The target is proteasome lid subunit RPN8/RPN11, a JAMM-motif protein from Thermoactinomycetaceae.

Target sequence: MAIPTITIGADVIRELEAHCLREKPFEGCGILAGSGNRITRFFPIPNRDRSPHSFSFEPRAYLSTLKQVRQEQLELLGIVHSHPCTDPHPSTRDIREWHYPQLISWILSLKGDQPRLSAYYIRDGQVIPVIYLVKDGSSDRME

Starting nanobody (the binder), numbered sequentially: QVQLQESGGGLVQPGGSLRLSCAASGTSDFGLYSGWYRQAPGKERELVASIDLLGVTEYAESVEGRFTISRDNVKNTLYLQMNSLKPEDTAMYYCRDDVDDSWGQGTQVTVSS

Computed backbone of the complex, before any changes:
Amino acid sequence: MAIPTITIGADVIRELEAHCLREKPFEGCGILAGSGNRITRFFPIPNRDRSPHSFSFEPRAYLSTLKQVRQEQLELLGIVHSHPCTDPHPSTRDIREWHYPQLISWILSLKGDQPRLSAYYIRDGQVIPVIYLVKDGSSDRME
Amino acid sequence: QVQLQESGGGLVQPGGSLRLSCAASGTSDFGLYSGWYRQAPGKERELVASIDLLGVTEYAESVEGRFTISRDNVKNTLYLQMNSLKPEDTAMYYCRDDVDDSWGQGTQVTVSS
């Protein structure tokens, strides 16, 4: 049985990168939404921690965003946060605090000159890398 | 599509403790953002505590320091530990899936000497 490949729009990546760069030196965060295996939207959420080493969602914005995702008939497909100064691998805190194993954890590293985006399932303390494809030219959402 | 069942209410003296439970079945949205609410006779339903998927909690000022919300993701169950109970905590307590706007049927808490 083939596992469906996860796709993410190039525009979505540009948006989450811009958000997380603006939030430096703090971790940026937000949610990824779409349909099935296709991530088509990024929703930024303020990091309540205001910390370079941890994140949590500002609760009012988070709940409002979840309701918007439902109203647009989208699915929550992932959580994204940034590592301003470290590699895009989940930290011990990221692993310990992950309580939703069916969701993909996306981590954007801003270490060095180029952002690097990695995706993982985190299940029973295990970090399982997820391969994804970046999709270009998705102009049908502008109509 | 979430089915929510509260339990653990009852009659307790002032200063006592109760632990409420809310078992969720059905859809998977319960763990994203859920909470406990209460409604006293003649009053509006008010938030008591909430918890998000990352474990971040919020509390009403009137219960902070006395109540603790928690979740067991294996049992898909939401809890409210209520300590140092006061007569003004008397209410029907409801759990809610805040995303789905789904409510349980409630469990009565009565604090009386």
């Amino acid at each position: 049985m083939a596992i469906p490949t996860i796709t993410i729009g190039a525009d979505v990546i540009r948006e989450l990168e811009a958000h997380c760069l603006r939030e430096k030196p703090f971790e940026g965060c937000g949610i990824l939404a779409g349909s099935g295996n296709r991530i088509t939207r990024f929703f930024p959420i303020p990091n309540r921690d205001r910390s370079p080493h941890s994140f949590s969602f500002e609760p009012r914005a988070y709940l409002s965003t979840l309701k918007q995702v439902r109203q647009e008939q989208l699915e929550l497909l992932g959580i994204v946060h940034s590592h301003p100064c470290t590699d895009p691998h989940p930290s011990t805190r990221d692993i310990r605090e992950w309580h939703y194993p069916q969701l993909i954890s996306w981590i954007l590293s801003l270490k060095g000159d180029q952002p690097r985006l990695s995706a993982y399932y985190i299940r029973d303390g295990q970090v399982i890398p997820v391969i994804y494809l970046v999709k270009d030219g998705s102009s049908d959402r502008m109509e | 599509q979430v089915q929510l069942q509260e339990s653990g209410g009852g009659l307790v003296q002032p200063g006592g403790s109760l632990r409420l439970s809310c078992a969720a079945s059905g859809t998977s949205d319960f763990g994203l953002y859920s909470g406990w609410y209460r409604q006293a006779p003649g009053k509006e339903r008010e938030l008591v505590a909430s918890i998000d998927l990352l474990g971040v909690t919020e509390y009403a000022e009137s219960v902070e320091g006395r109540f603790t919300i928690s979740r067991d993701n294996v049992k898909n169950t939401l809890y409210l530990q209520m300590n140092s109970l006061k007569p003004e905590d008397t209410a029907m307590y409801y759990c809610r899936d805040d995303v789905d706007d789904s409510w349980g049927q409630g469990t009565q808490v009565t604090v009386s000497s």

Every structure and binding outcome here is a computed prediction, and nothing has been measured.

## Candidate 1

Does L54F lose or gain affinity relative to the starting baseline?

Prediction: It loses affinity. In CDR2, L54 packs against target F55 and F57. Phenylalanine keeps both and also reaches target I79 and W98, so the contacts do not explain the loss.

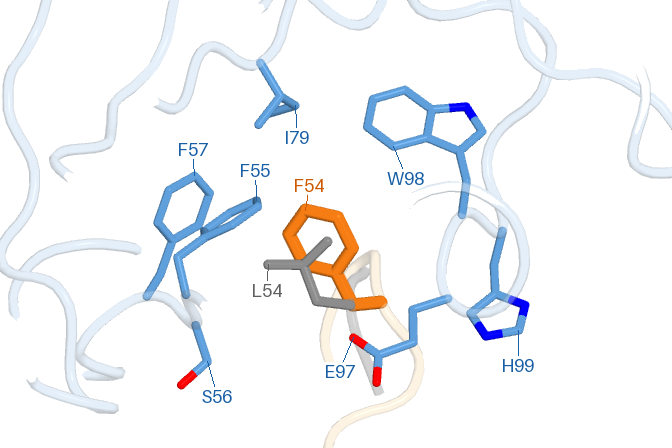
L54F near target F55, F57, I79 and W98, with the old side chain gray, the new one orange and the target blue. The close-ups each come from a single predicted structure, whose polar contacts are dashed; the description keeps to bonds found in a majority of the models.

## Candidate 2

Should we expect S28N with L32V to leave binding intact, or change it?

Prediction: Change it, much for the worse. In CDR1, N28 lacks the backbone hydrogen bond that S28 makes to target Y100, while V32 keeps leucine's contacts with target Y62, L66 and Y100. Binder E58 also leaves target P59. Neither edit can be blamed alone.

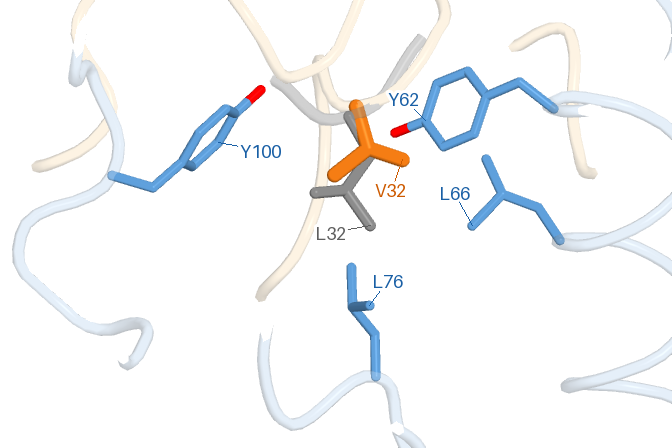
L32V near target Y62, L66 and Y100.

## Candidate 3

Does binding drop with D52N?

Prediction: Yes, it drops sharply. Both side chains rest against target Y62 from CDR2, though binder S28 loses its bond to target Y100. Since the two are similar in shape, aspartate's charge or hydrogen bonding may help organize the loop.

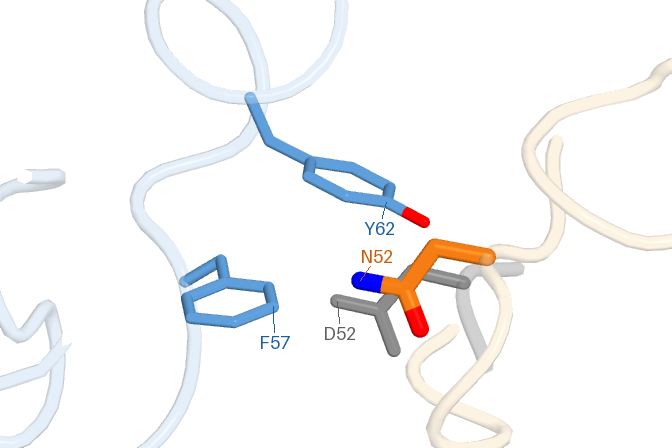
D52N near target F57 and Y62.

## Candidate 4

Does D29I with L53Y cost anything in binding?

Prediction: Yes, binding is lost. CDR1's D29 has no stable partner, whereas I29 meets target L76 and L103. In CDR2, L53 packs on target Y62 and I79; Y53 gives up I79 for F57 and P59 and hydrogen-bonds to the F57 backbone. The binder shifts, and its L32 loses its hold on target Y62 and L66, which may outweigh the new contacts.

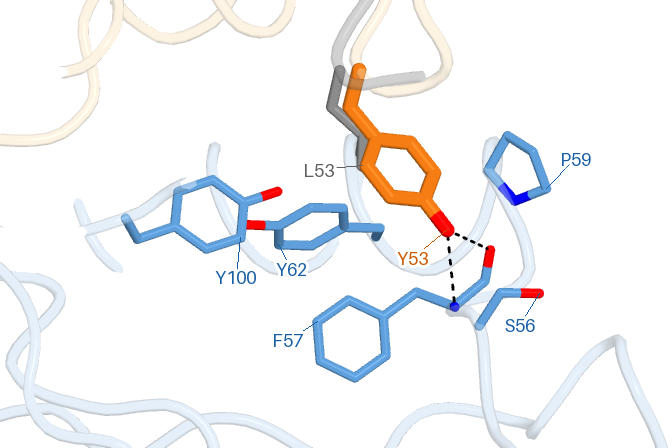
L53Y near target F57, P59 and Y62, with the old binder laid onto the new pose.

## Candidate 5

Does L32Y with L54V reduce binding?

Prediction: Yes, it reduces it greatly. No reliable binding arrangement emerges. The two leucines sit on hydrophobic target surfaces, L32 on L66 and Y100 and L54 on F55 and F57. Tyrosine may be too bulky, valine too short, or both.

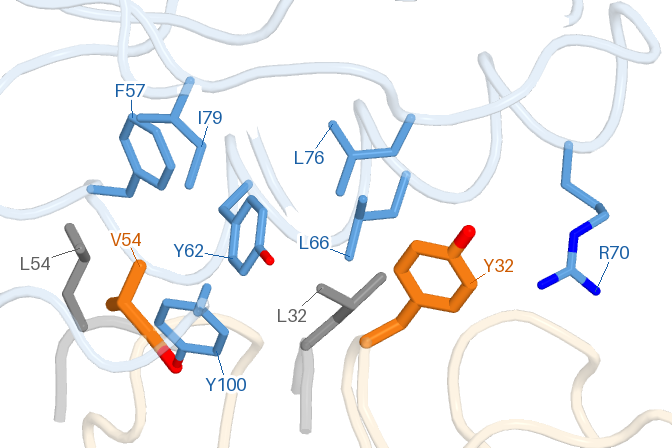
L32Y and L54V near target F57, Y62, L66 and Y100.

## Candidate 6

What is the net effect of D29Y on binding?

Prediction: A net gain. Where aspartate has no lasting contact, tyrosine packs against target R70, and aromatic rings pair well with arginine's flat, charged end. Binder R96 also moves away from the like charge of target K67. These changes apparently outweigh losing the S28 hydrogen bond and the salt bridge from binder D101 to target K67. D29Y joins the baseline.

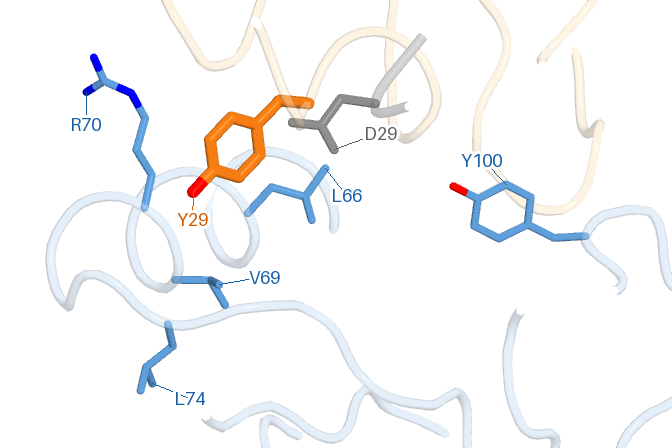
D29Y near target L66, R70 and L74.

## Candidate 7

Does L54V with V56M lose or gain affinity against this baseline?

Prediction: It loses a great deal. V54 leaves target F55 and F57 and only grazes E97, H99 and Y100. Nearby in CDR2, M56 packs on target S56, which V56 merely brushes. Losing the aromatic patch is a plausible cause, although the edits are not separated.

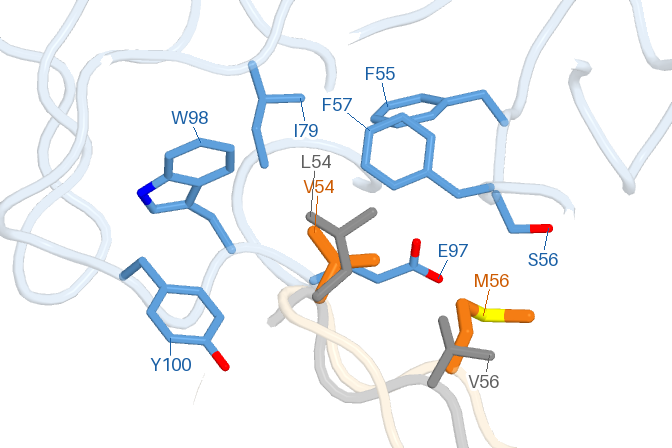
L54V and V56M near target F55, S56 and F57.

## Candidate 8

Should we expect Y29Q with D100P to preserve binding, or change it?

Prediction: Change it, far for the worse. The complex cannot be modelled with confidence. In the baseline, binder Y29 and CDR3's D100 both pack on target R70, and D100 forms a salt bridge with it. The edits remove ring and charge together, and proline may also distort the loop.

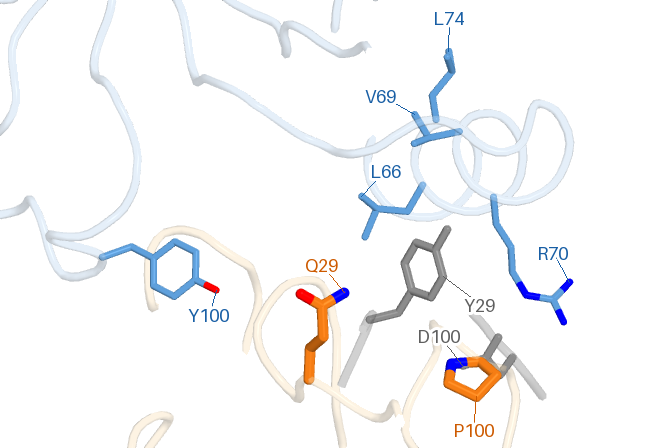
Y29Q and D100P near target L66 and R70, with the variant laid onto the earlier pose.

## Candidate 9

Does binding drop with D52S and E58F?

Prediction: Yes, it drops steeply. S52 still touches target Y62, but F58 finds no steady partner, where CDR2's E58 forms a salt bridge with target R48. Either missing acid could matter, especially as D52N alone also fares badly.

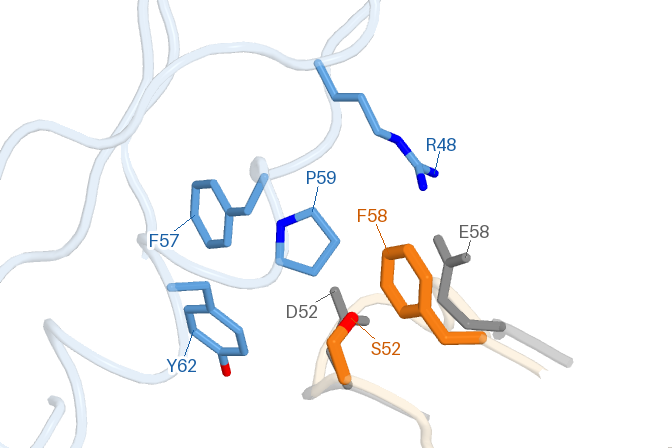
D52S and E58F near target R48 and Y62.

## Candidate 10

Does L32D cost anything in binding?

Prediction: Yes, much of it is lost. Baseline L32 nestles among target L66, L76 and Y100, with its backbone bonded to Y62. With aspartate, no dependable pose is found, probably because a charge is costly to bury among these nonpolar groups.

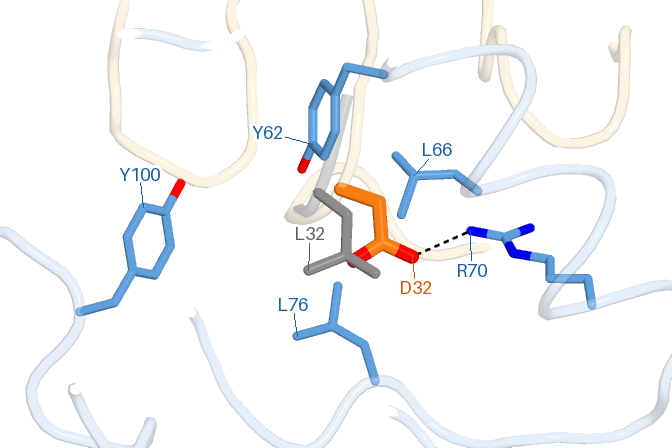
L32D near target Y62, L66, L76 and Y100.

## Candidate 11

Does L32S reduce binding?

Prediction: Yes, it reduces it severely. Again the binder has no convincing placement. Serine is uncharged, so charge alone cannot explain the sensitivity here. The hollow between target L66, L76 and Y100 seems to need leucine's nonpolar bulk and shape.

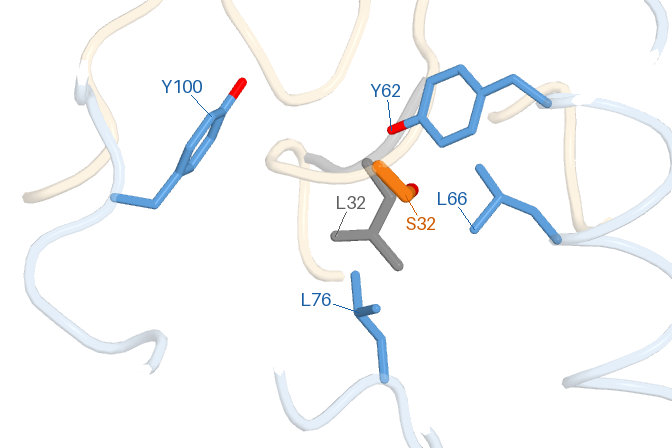
L32S near target Y62, L66, L76 and Y100.

## Candidate 12

What is the net effect of L53I with D100T?

Prediction: A net gain in binding. I53 keeps leucine's packing on target Y62, I79 and Y100 and adds a backbone hydrogen bond to Y100. Binder T100 still packs on target R70 without the salt bridge, which thus appears dispensable. Isoleucine's branching may seat CDR2 better, but neither edit is tested alone. Both enter the baseline.

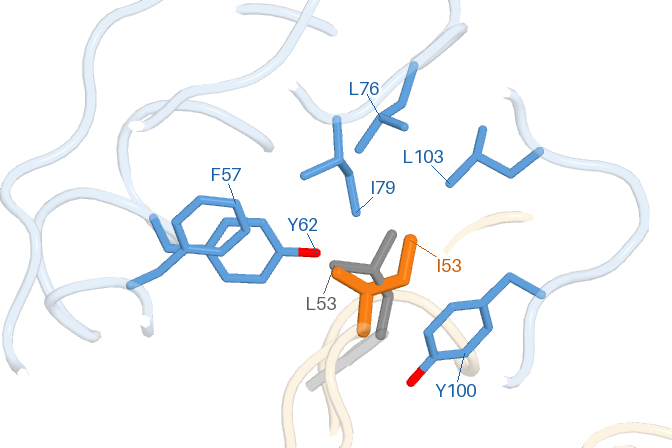
L53I near target Y62, I79 and Y100.

## Candidate 13

Does V99T with T100S lose or gain affinity?

Prediction: It loses heavily. No trustworthy pose remains. In the baseline's CDR3, V99 lies against target L66, K67 and R70, and T100 against R70. One edit swaps a methyl for a hydroxyl and the other removes a methyl, suggesting that this helix face favors nonpolar contact despite its charged tips.

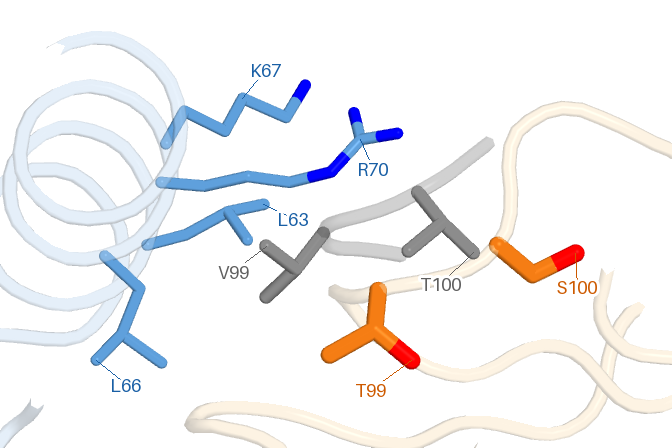
V99T and T100S near target L66, K67 and R70, with the variant laid onto the earlier pose.

## Candidate 14

Should we expect E58D with D98F to leave binding intact, or change it?

Prediction: Change it, for the better. The shorter D58 keeps the salt bridge to target R48 but lets go of P59. In CDR3, F98 packs on target L63 as aspartate does, and is chemically a better match for leucine. Binder I53 gains a backbone bond to target Y62, binder L54 reaches target I79, and binder D101 regains its bridge to target K67. The pair shares the credit and joins the baseline.

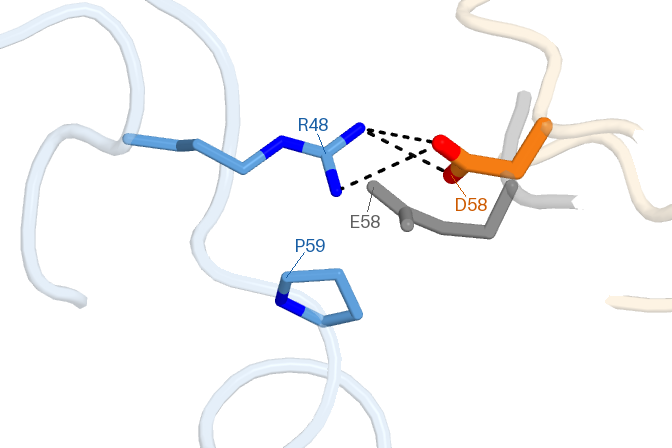
E58D near target R48 and P59.

## Candidate 15

Does binding drop with F98W and V99G?

Prediction: Yes, it drops a long way. G99 makes no steady contact, and W98 leaves target L63 for valine's former partners, L66, K67 and R70. The pose shifts, separating binder Y29 from target R70 and breaking binder I53's bond to target Y62. Tryptophan seems to fill the vacancy at the expense of the wider fit.

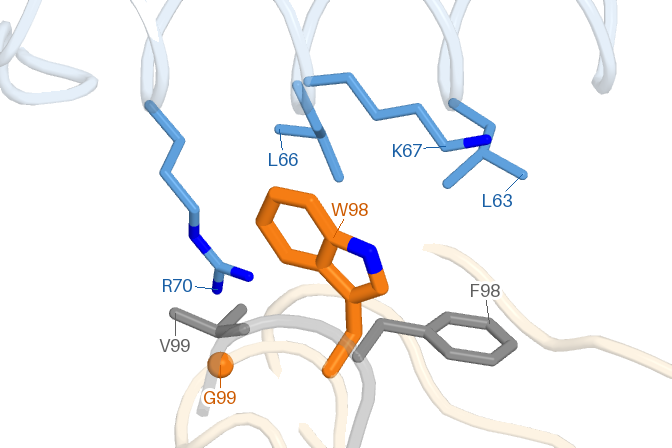
F98W and V99G near target L63, L66, K67 and R70, with the old binder laid onto the new pose.

## Candidate 16

Does D58W with F98D cost anything in binding?

Prediction: Yes, binding is lost. W58 forfeits the salt bridge to target R48 and finds no replacement, while the restored D98 still touches target L63. The contacts that Candidate 14 adds at binder I53, L54 and D101 disappear. Either edit could be responsible.

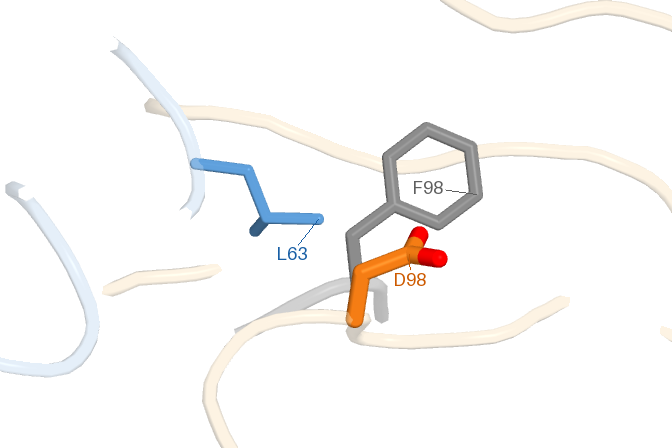
F98D near target L63.

## What the target favors

Candidate 14 is the best design, carrying D29Y, L53I, E58D, D98F and D100T. It is predicted to bind far better than the start, with a confidently modelled interface.

Final sequence: QVQLQESGGGLVQPGGSLRLSCAASGTSYFGLYSGWYRQAPGKERELVASIDILGVTDYAESVEGRFTISRDNVKNTLYLQMNSLKPEDTAMYYCRDFVTDSWGQGTQVTVSS

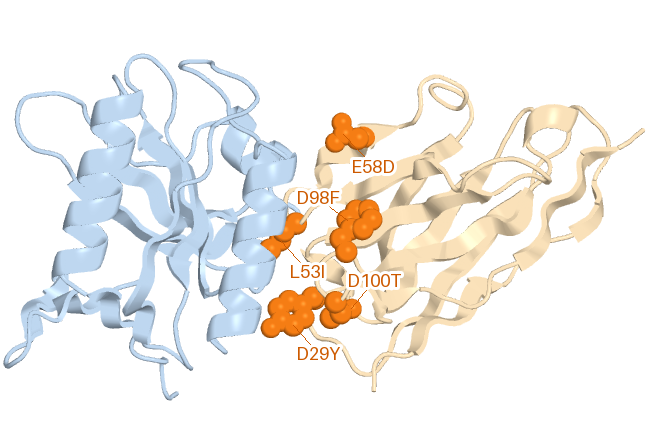
The final complex, with the target pale blue, the binder pale orange and the changed side chains as orange spheres.

The predictions favor a core of medium-sized aliphatic binder residues: L32 against target L66, I53 among target Y62, L76, I79, Y100 and L103, and L54 on target F55, F57 and I79. Binder Y33 and D52 also rest on target Y62, which forms hydrogen bonds with the backbone at binder positions 32 and 53.

Along the target helix, they favor an aromatic ring at binder position 29 for R70. The best design also places F98 on target L63, V99 across target L66, K67 and R70, and T100 on R70. Acids at binder positions 58 and 101 pair with target R48 and K67.

The predictions argue against small polar or charged residues at binder position 32, phenylalanine at 54 and asparagine at 52. On weaker evidence from paired edits, they also disfavor valine at 54, tyrosine at 53, aromatics at 58, and threonine or glycine at 99. Extra contacts alone do not ensure better predicted binding.